User: The target is the molybdopterin synthase catalytic subunit from Neorhodopirellula, and the binder is a 63-residue minibinder.

Target: MDERPIETLVEVRVTNGPIHSPYPFPPASIDNAGAVIMFRGIVRPNEKSIDVEDLNAAREKPIEGLKYQVYQPMTTRELTRLAAAQAQRHGILAVDVDHSEGFVAAGECSFVLQVAGEHRDEAIRFIDEFIVEMKRQVPIWKVPRWQISRT

Starting design: SKKEEAIEELESELKIYMRQADELLKENKDDPDMKENIRRNKRLVKRYEKEYKEEIEKIEKEE

Structure prediction before any mutation:
């Protein structure tokens, strides 16, 4: 019985501006993969705005895009640490993380997470848990660029 | 030494993070739509400062 230790490939990048495509995994890193999933985070055309006069009314207002501010080298280090820890936790074969810094227009991609798992279940769980933990732990600050009223 | 180099690297990284976080706070402190982001940033700064100091102490005590 061939028993390999899981040596997860972890790749992390911070890209200025929108992200267009992930890099393909080297074939050797995923030769036992039964699933490869790509998650793309797209900037929505609206963002929550807090109404200081009515705290019950967090309403959405249109944006031109989001400006992502990061803290290098800390952002890359923390993305890498989280990806490695979560990949080990879920038994992931390969993960590639790409997050934008700078301005990303509404409709453009600001985040790509590519995951290879032996089976789909762990890849899906990885994606869900990684995104929750990234928003909690990684120092990335998003600033809306609100649209000017045109009425 | 390798111990001293590891500590200096951690201290340098924390200093850079603290400076960048302070600059972001100054840029946004008066924007009401940034209140939650400012609160989150302050919490993360405290957590990272604590974690880096704990790691430095651990390295200093290794012998």
């Amino acid at each position: 019985m061939d028993e390999r230790p899981i040596e997860t490939l972890v790749e992390v990048r911070v890209t200025n501006g929108p992200i267009h495509s992930p890099y393909p995994f080297p074939p050797a890193s995923i030769d036992n993969a039964g699933a490869v999933i790509m998650f793309r985070g797209i900037v929505r055309p609206n963002e929550k705005s807090i109404d200081v006069e009515d705290l019950n009314a967090a309403r959405e207002k249109p944006i031109e895009g989001l400006k992502y501010q990061v803290y290098q080298p800390m952002t890359t280090r923390e993305l890498t640490r989280l990806a490695a820890a979560q990949a080990q936790r879920h038994g992931i074969l390969a993960v590639d993380v790409d997050h934008s810094e700078g301005f990303v227009a509404a409709g453009e991609c600001s985040f790509v997470l590519q995951v290879a798992g032996e089976h789909r279940d762990e890849a899906i769980r990885f994606i869900d848990e990684f995104i929750v933990e990234m928003k909690r732990q990684v120092p990335i600050w998003k600033v809306p660029r609100w649209q000017i009223s045109r009425t | 030494s390798k111990k001293e180099e590891a500590i200096e690297e951690l201290e340098s990284e924390l200093k850079i993070y603290m400076r960048q976080a302070d600059e972001l706070l100054k840029e946004n402190k008066d924007d009401p739509d940034m209140k939650e982001n400012i609160r989150r940033n302050k919490r993360l700064v405290k957590r990272y400062e604590k974690e880096y100091k704990e790691e430095i102490e651990k390295i200093e005590k290794e012998e």

How does the binder sit on the target?

Model: The prediction cannot place this helical binder with confidence, so there is no starting interface to describe. All structures here, and the effects of all substitutions, are computed rather than measured.

User: Take that as the working design, and compare each mutant with the working design of the moment. What does p.Leu44Met do in the binder's second helix?

Model: It is predicted to be neutral. One hydrophobic side chain replaces another, and the binder remains without a reliable placement. Leu44 stays.

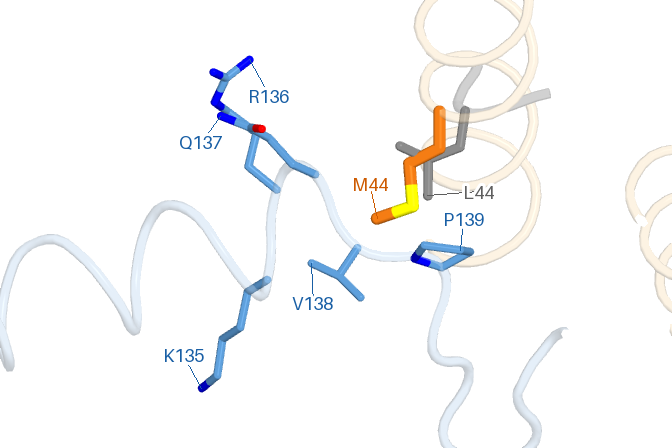
Binder substitution p.Leu44Met beside target Lys135 to Pro139, with the old side chain gray, the new one orange and target residues blue. Each close-up shows one of several predicted models, with close polar atoms joined by dashes; only those that persist from model to model count as bonds in the text.

User: What about p.Met34Gln, near the start of that helix?

Model: This mutant comes out ahead in the prediction and becomes the working design. The binder now takes a defined position, with its Gln34 hydrogen bonding to target Trp141. Glutamine has about the reach of methionine but ends in an amide, whose directional bonding may help fix the orientation.

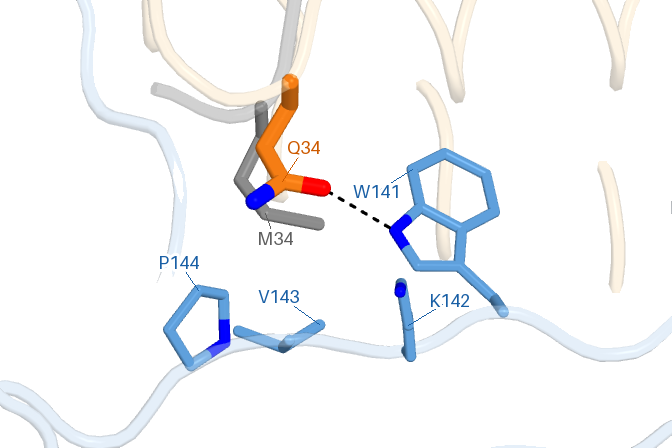
Binder substitution p.Met34Gln with target Trp141 to Pro144.

User: And p.Arg40Tyr, further along?

Model: It is disfavored by the calculation. Binder Arg40 hydrogen bonds to the backbone of target Val138 and Ile140, whereas the tyrosine mutant has no dependable placement. A rigid phenol probably cannot stand in for a flexible side chain suited to reaching backbone carbonyls. Arg40 is retained.

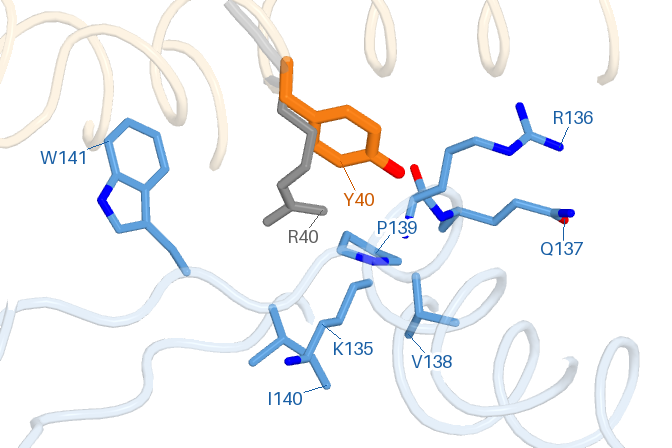
Binder substitution p.Arg40Tyr, laid onto the earlier design's pose, with target Lys135 to Trp141.

User: How does p.Gln20Ala fare in the first helix?

Model: The prediction is essentially unchanged. Either residue rests against target Tyr71, suggesting that the amide adds little. Elsewhere, binder Arg47 no longer lies near the similarly charged target Arg81, but no net benefit follows, and Gln20 stays.

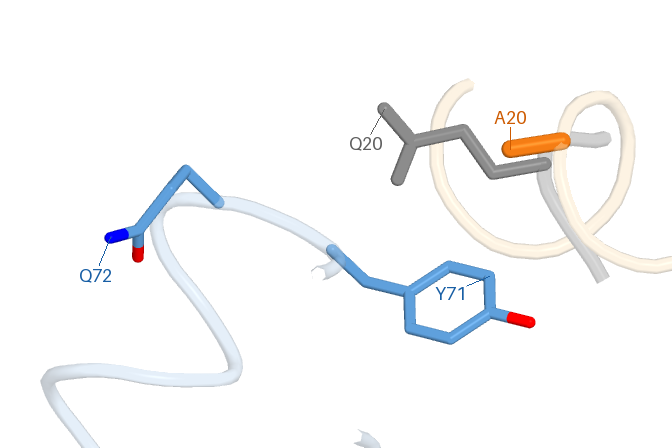
Binder substitution p.Gln20Ala with target Tyr71 and Gln72.

User: What happens with the charge reversal p.Arg40Glu?

Model: It is predicted to be deleterious and is dropped. The binder loses its defined position, and with it the bonds to the backbone of target Val138 and Ile140. A carboxylate cannot donate hydrogen bonds to carbonyl oxygens, which is a likely reason.

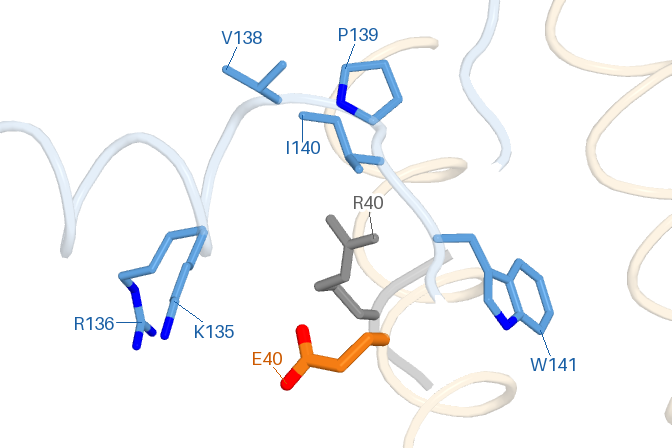
Binder substitution p.Arg40Glu with target Lys135, Arg136 and Val138 to Trp141.

User: And p.Asp33Lys, at the beginning of the second helix?

Model: That mutant comes out behind in the prediction. Binder Asp33 nestles against target Ser49 and Trp146, hydrogen bonding to Ser49 and the backbone of Ile50. With lysine, the binder's placement becomes uncertain. This spot seems to suit a short hydrogen bond acceptor better than a long, positive donor, so Asp33 remains.

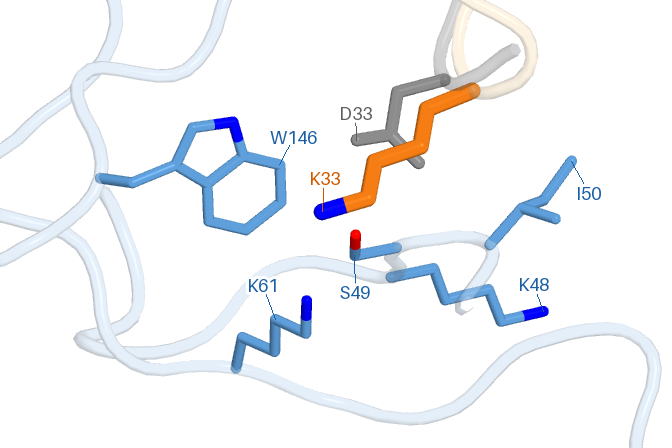
Binder substitution p.Asp33Lys, laid onto the earlier design's pose, with target Lys48, Ser49, Ile50 and Trp146.

User: What does p.Asn37Glu do, one turn along?

Model: It is computed to be favorable and joins the working design. Binder Asn37 lies against target Trp141 and hydrogen bonds to the backbone of target Lys142. Glutamate keeps the ring contact but loses that bond, so the contacts do not explain the gain.

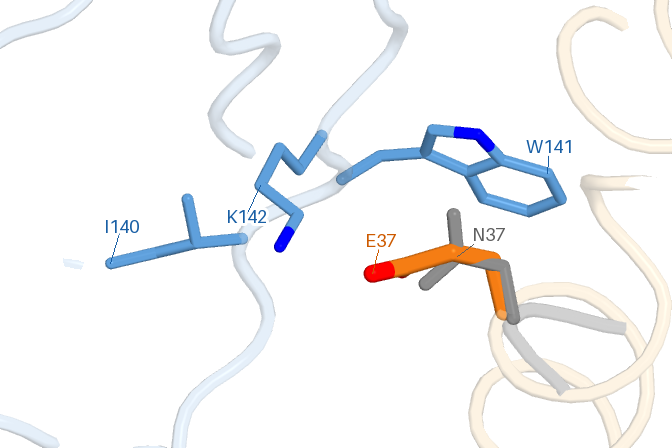
Binder substitution p.Asn37Glu with target Ile140, Trp141 and Lys142.

User: How about p.Asp33Asn?

Model: The calculation finds it neutral, and it is not adopted. Asparagine still touches target Ser49 and Trp146 and bonds to the Ile50 backbone. The hydrogen bond to Ser49 disappears, while binder Pro32 gains contact with target Ile50. A short polar side chain apparently suffices here without a negative charge.

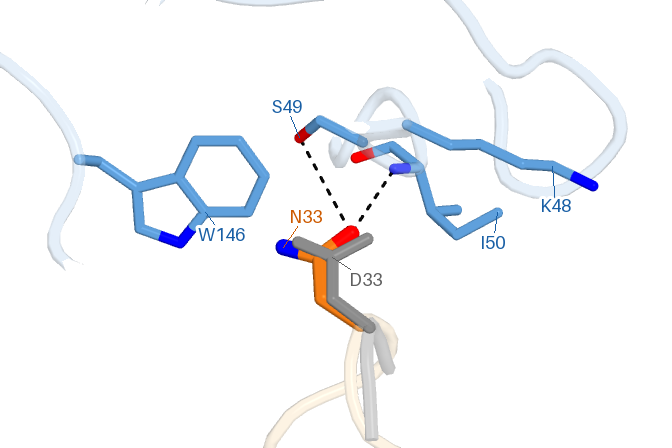
Binder substitution p.Asp33Asn with target Lys48, Ser49, Ile50 and Trp146.

User: What about p.Glu13Gln + p.Leu24Thr + p.Arg40Met + p.Asn41Arg, spanning both helices?

Model: The combination is strongly disfavored by the calculation and is discarded. In the working design's first helix, Glu13 forms a salt bridge with target Arg77, and Leu24 meets target Gln69, Tyr71 and Trp141. In the second, Arg40 bonds to the target backbone at Lys135, Val138 and Ile140, while Asn41 bonds to target Tyr71 and touches Trp141. The mutant cannot be placed reliably. Losing Arg40 plausibly contributes, but no single substitution can be blamed.

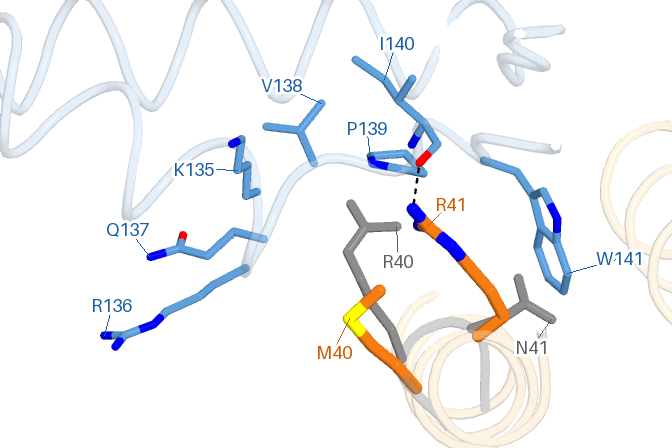
Binder substitutions p.Arg40Met + p.Asn41Arg with target Lys135 to Trp141.

User: How does p.Arg40Glu fare now that the binder carries Glu37?

Model: It is again computed to be unfavorable. Glutamate makes no lasting contact with the target, where arginine bonds to the backbone of Lys135, Val138 and Ile140. This supports the need for a hydrogen bond donor, and Arg40 stays.

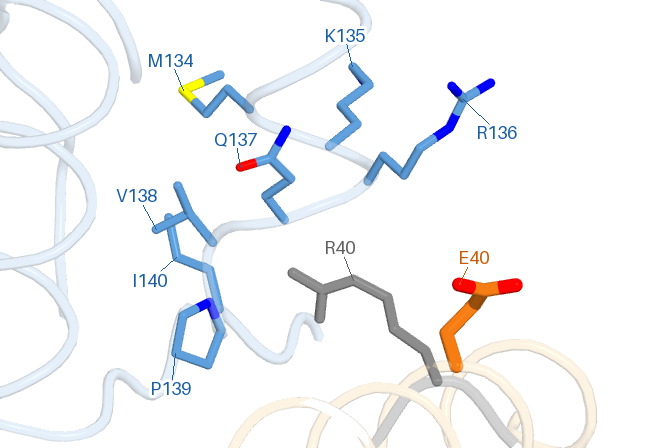
Binder substitution p.Arg40Glu with target Met134 to Ile140.

User: And p.Tyr48Phe, later in the second helix?

Model: The calculation favors it, so it is carried forward. Both rings sit against target Met74, Glu78 and Pro139, and only tyrosine's hydrogen bond to Glu78 is lost. In these partly nonpolar surroundings, taking the hydroxyl out of water may cost more than its bond repays.

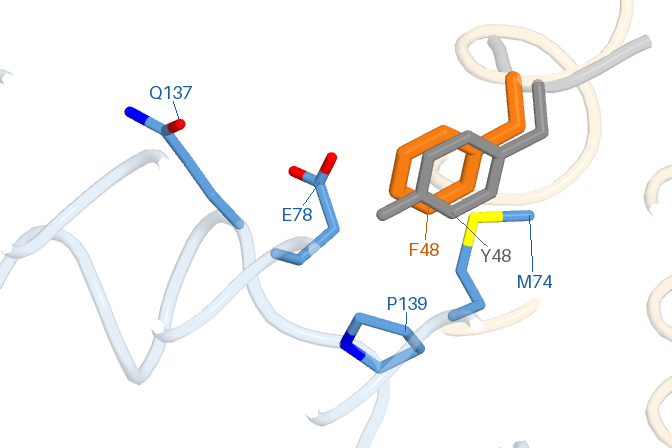
Binder substitution p.Tyr48Phe with target Met74, Glu78, Gln137 and Pro139.

User: What does p.Ala21Val do in the first helix?

Model: It is predicted to be beneficial and enters the working design. Alanine only grazes target Tyr71, while the larger valine rests against it, probably filling spare space. Elsewhere, binder Glu37 gains a hydrogen bond to the backbone of target Lys142, while target Tyr71 loses its contact with binder Leu24 and its bond to binder Asn41. The benefit may therefore include a wider adjustment.

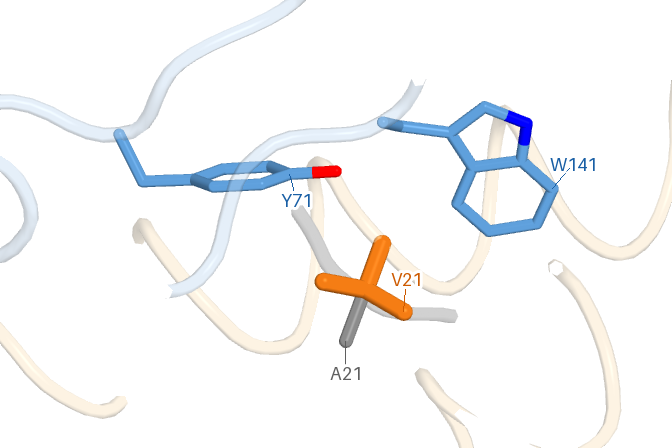
Binder substitution p.Ala21Val with target Tyr71 and Trp141.

User: How about p.Asn28Tyr, toward that helix's end?

Model: It comes out level in the prediction, so Asn28 stays. Tyrosine keeps the contact with target Trp141 and also reaches Val143, but binder Gln34 loses a hydrogen bond it has by now formed with the backbone of target Lys142.

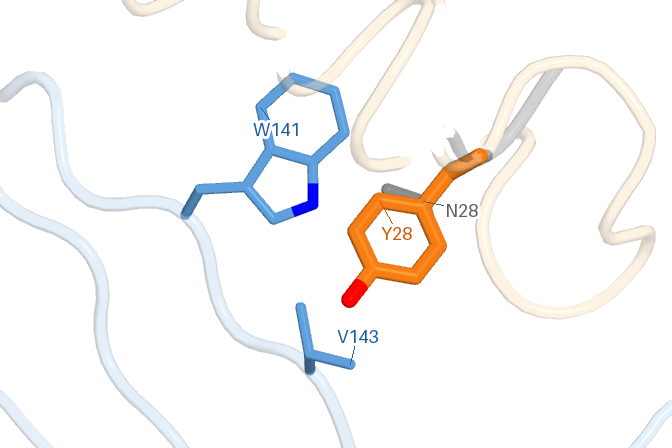
Binder substitution p.Asn28Tyr with target Trp141 and Val143.

User: And p.Phe48Trp?

Model: This mutant falls far behind in the prediction. Tryptophan still meets target Met74 and Glu78 but loses Pro139. Binder Gln34 and Glu37 also lose their bonds to the backbone of target Lys142, although binder Leu24 regains target Tyr71. The larger ring probably fits poorly and shifts the helix, disturbing contacts several turns away. Phe48 is kept.

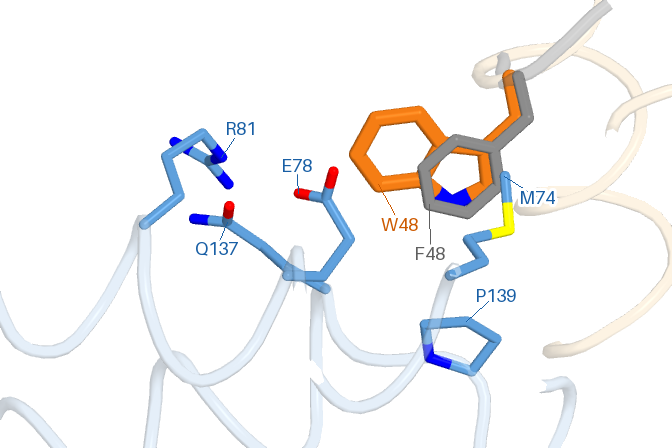
Binder substitution p.Phe48Trp with target Met74, Glu78, Arg81, Gln137 and Pro139.

User: What about p.Leu24Gln + p.Leu25Ile + p.Asp33Asn + p.Asn41His, spanning both helices?

Model: Together they are favored by the calculation, and all enter the working design. Where binder Asn41 touches only target Trp141, His41 lies along Pro139, Ile140 and Trp141 and hydrogen bonds to the Ile140 backbone. Binder Gln24 and Ile25 keep their predecessors' contact with target Trp141, though position 24 loses target Gln69 and binder Asn28 eases away from Trp141. Binder Asn33 preserves aspartate's interactions with target Ser49, Ile50 and Trp146. Histidine's flat, polar ring is a plausible source of the gain, but no mutant isolates it.

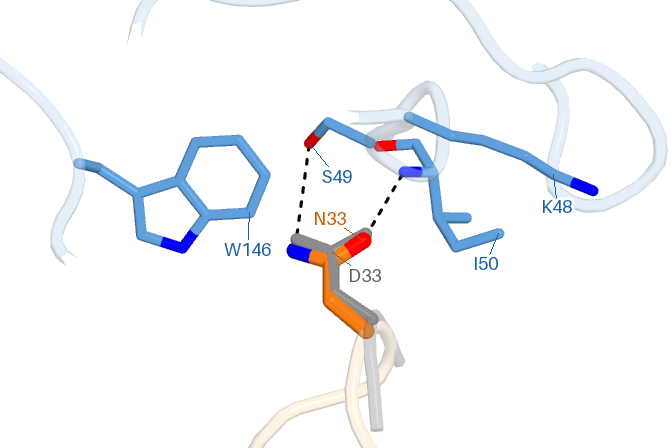
Binder substitution p.Asp33Asn with target Lys48, Ser49, Ile50 and Trp146.

User: What does p.Asn28Tyr do in this background?

Model: Once more it is predicted to be neutral. Asparagine only brushes target Trp141 and Val143, whereas tyrosine leans on Val143. Extra contact at this spot seems to count for little in either background, and Asn28 remains.

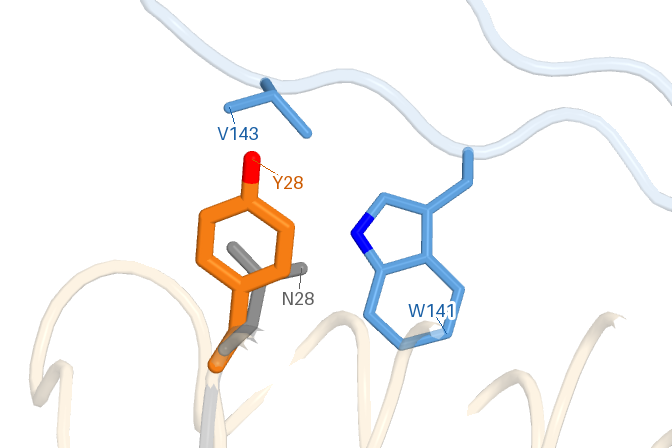
Binder substitution p.Asn28Tyr beside target Trp141 and Val143.

User: And p.Gln20Glu?

Model: The calculation shows no clear preference, so Gln20 stays. Glutamate lies against target Tyr71, as glutamine and alanine do, suggesting that this contact tolerates differences in size and charge.

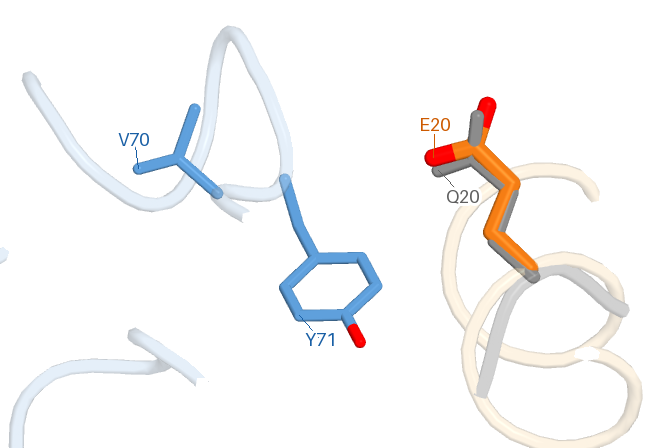
Binder substitution p.Gln20Glu with target Val70 and Tyr71.

User: How does p.Gln24Ile fare?

Model: It is computed to be unfavorable, and Gln24 is retained. Glutamine touches target Trp141, while isoleucine meets Gln69 and Tyr71 as well. The contacts do not account for the decline, and they show that touching more of the target need not help.

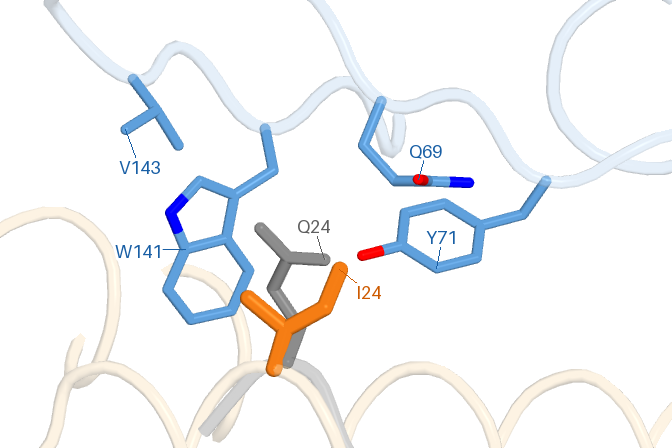
Binder substitution p.Gln24Ile with target Gln69, Tyr71, Trp141 and Val143.

User: Which design is best overall?

Model: The working design carrying p.Ala21Val + p.Leu24Gln + p.Leu25Ile + p.Asp33Asn + p.Met34Gln + p.Asn37Glu + p.Asn41His + p.Tyr48Phe comes out far ahead of the start in the prediction. Its interface is modelled with confidence, though whether it really binds is unknown.

Final design: SKKEEAIEELESELKIYMRQVDEQIKENKDDPNQKEEIRRHKRLVKRFEKEYKEEIEKIEKEE

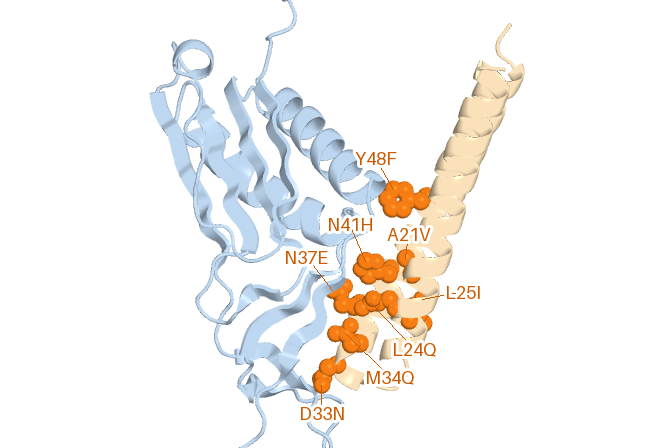
The whole final complex, with the target pale blue, the binder pale orange and side chains that differ from the start as orange spheres.

User: What does this target want from a binder?

Model: The predictions favor hydrogen bonds to the target backbone from Lys135 to Lys142, combined with close packing around target Trp141. Binder Arg40 supplies a long donor, and every replacement tried is disfavored. Binder Gln34, Glu37 and His41 add polar groups that reach this backbone and also meet Trp141, with Gln24, Ile25 and Ile38 completing its surroundings. His41 and Ile25 are supported only as part of a combination.

Nearby, the predictions favor modest hydrophobic side chains: valine at binder position 21 against target Tyr71, and phenylalanine at 48 against target Met74 and Pro139. Binder position 33 suits a short acceptor, aspartate or asparagine, beside target Ser49 and Ile50. Salt bridges join binder Glu13 to target Arg77 and binder Arg47 to target Glu78, although neither is tested alone. The substitutions tried at binder positions 20 and 28 make little difference.

The calculations argue against tyrosine or glutamate at binder position 40, lysine at 33, isoleucine in place of glutamine at 24, and especially the bulk of tryptophan at 48.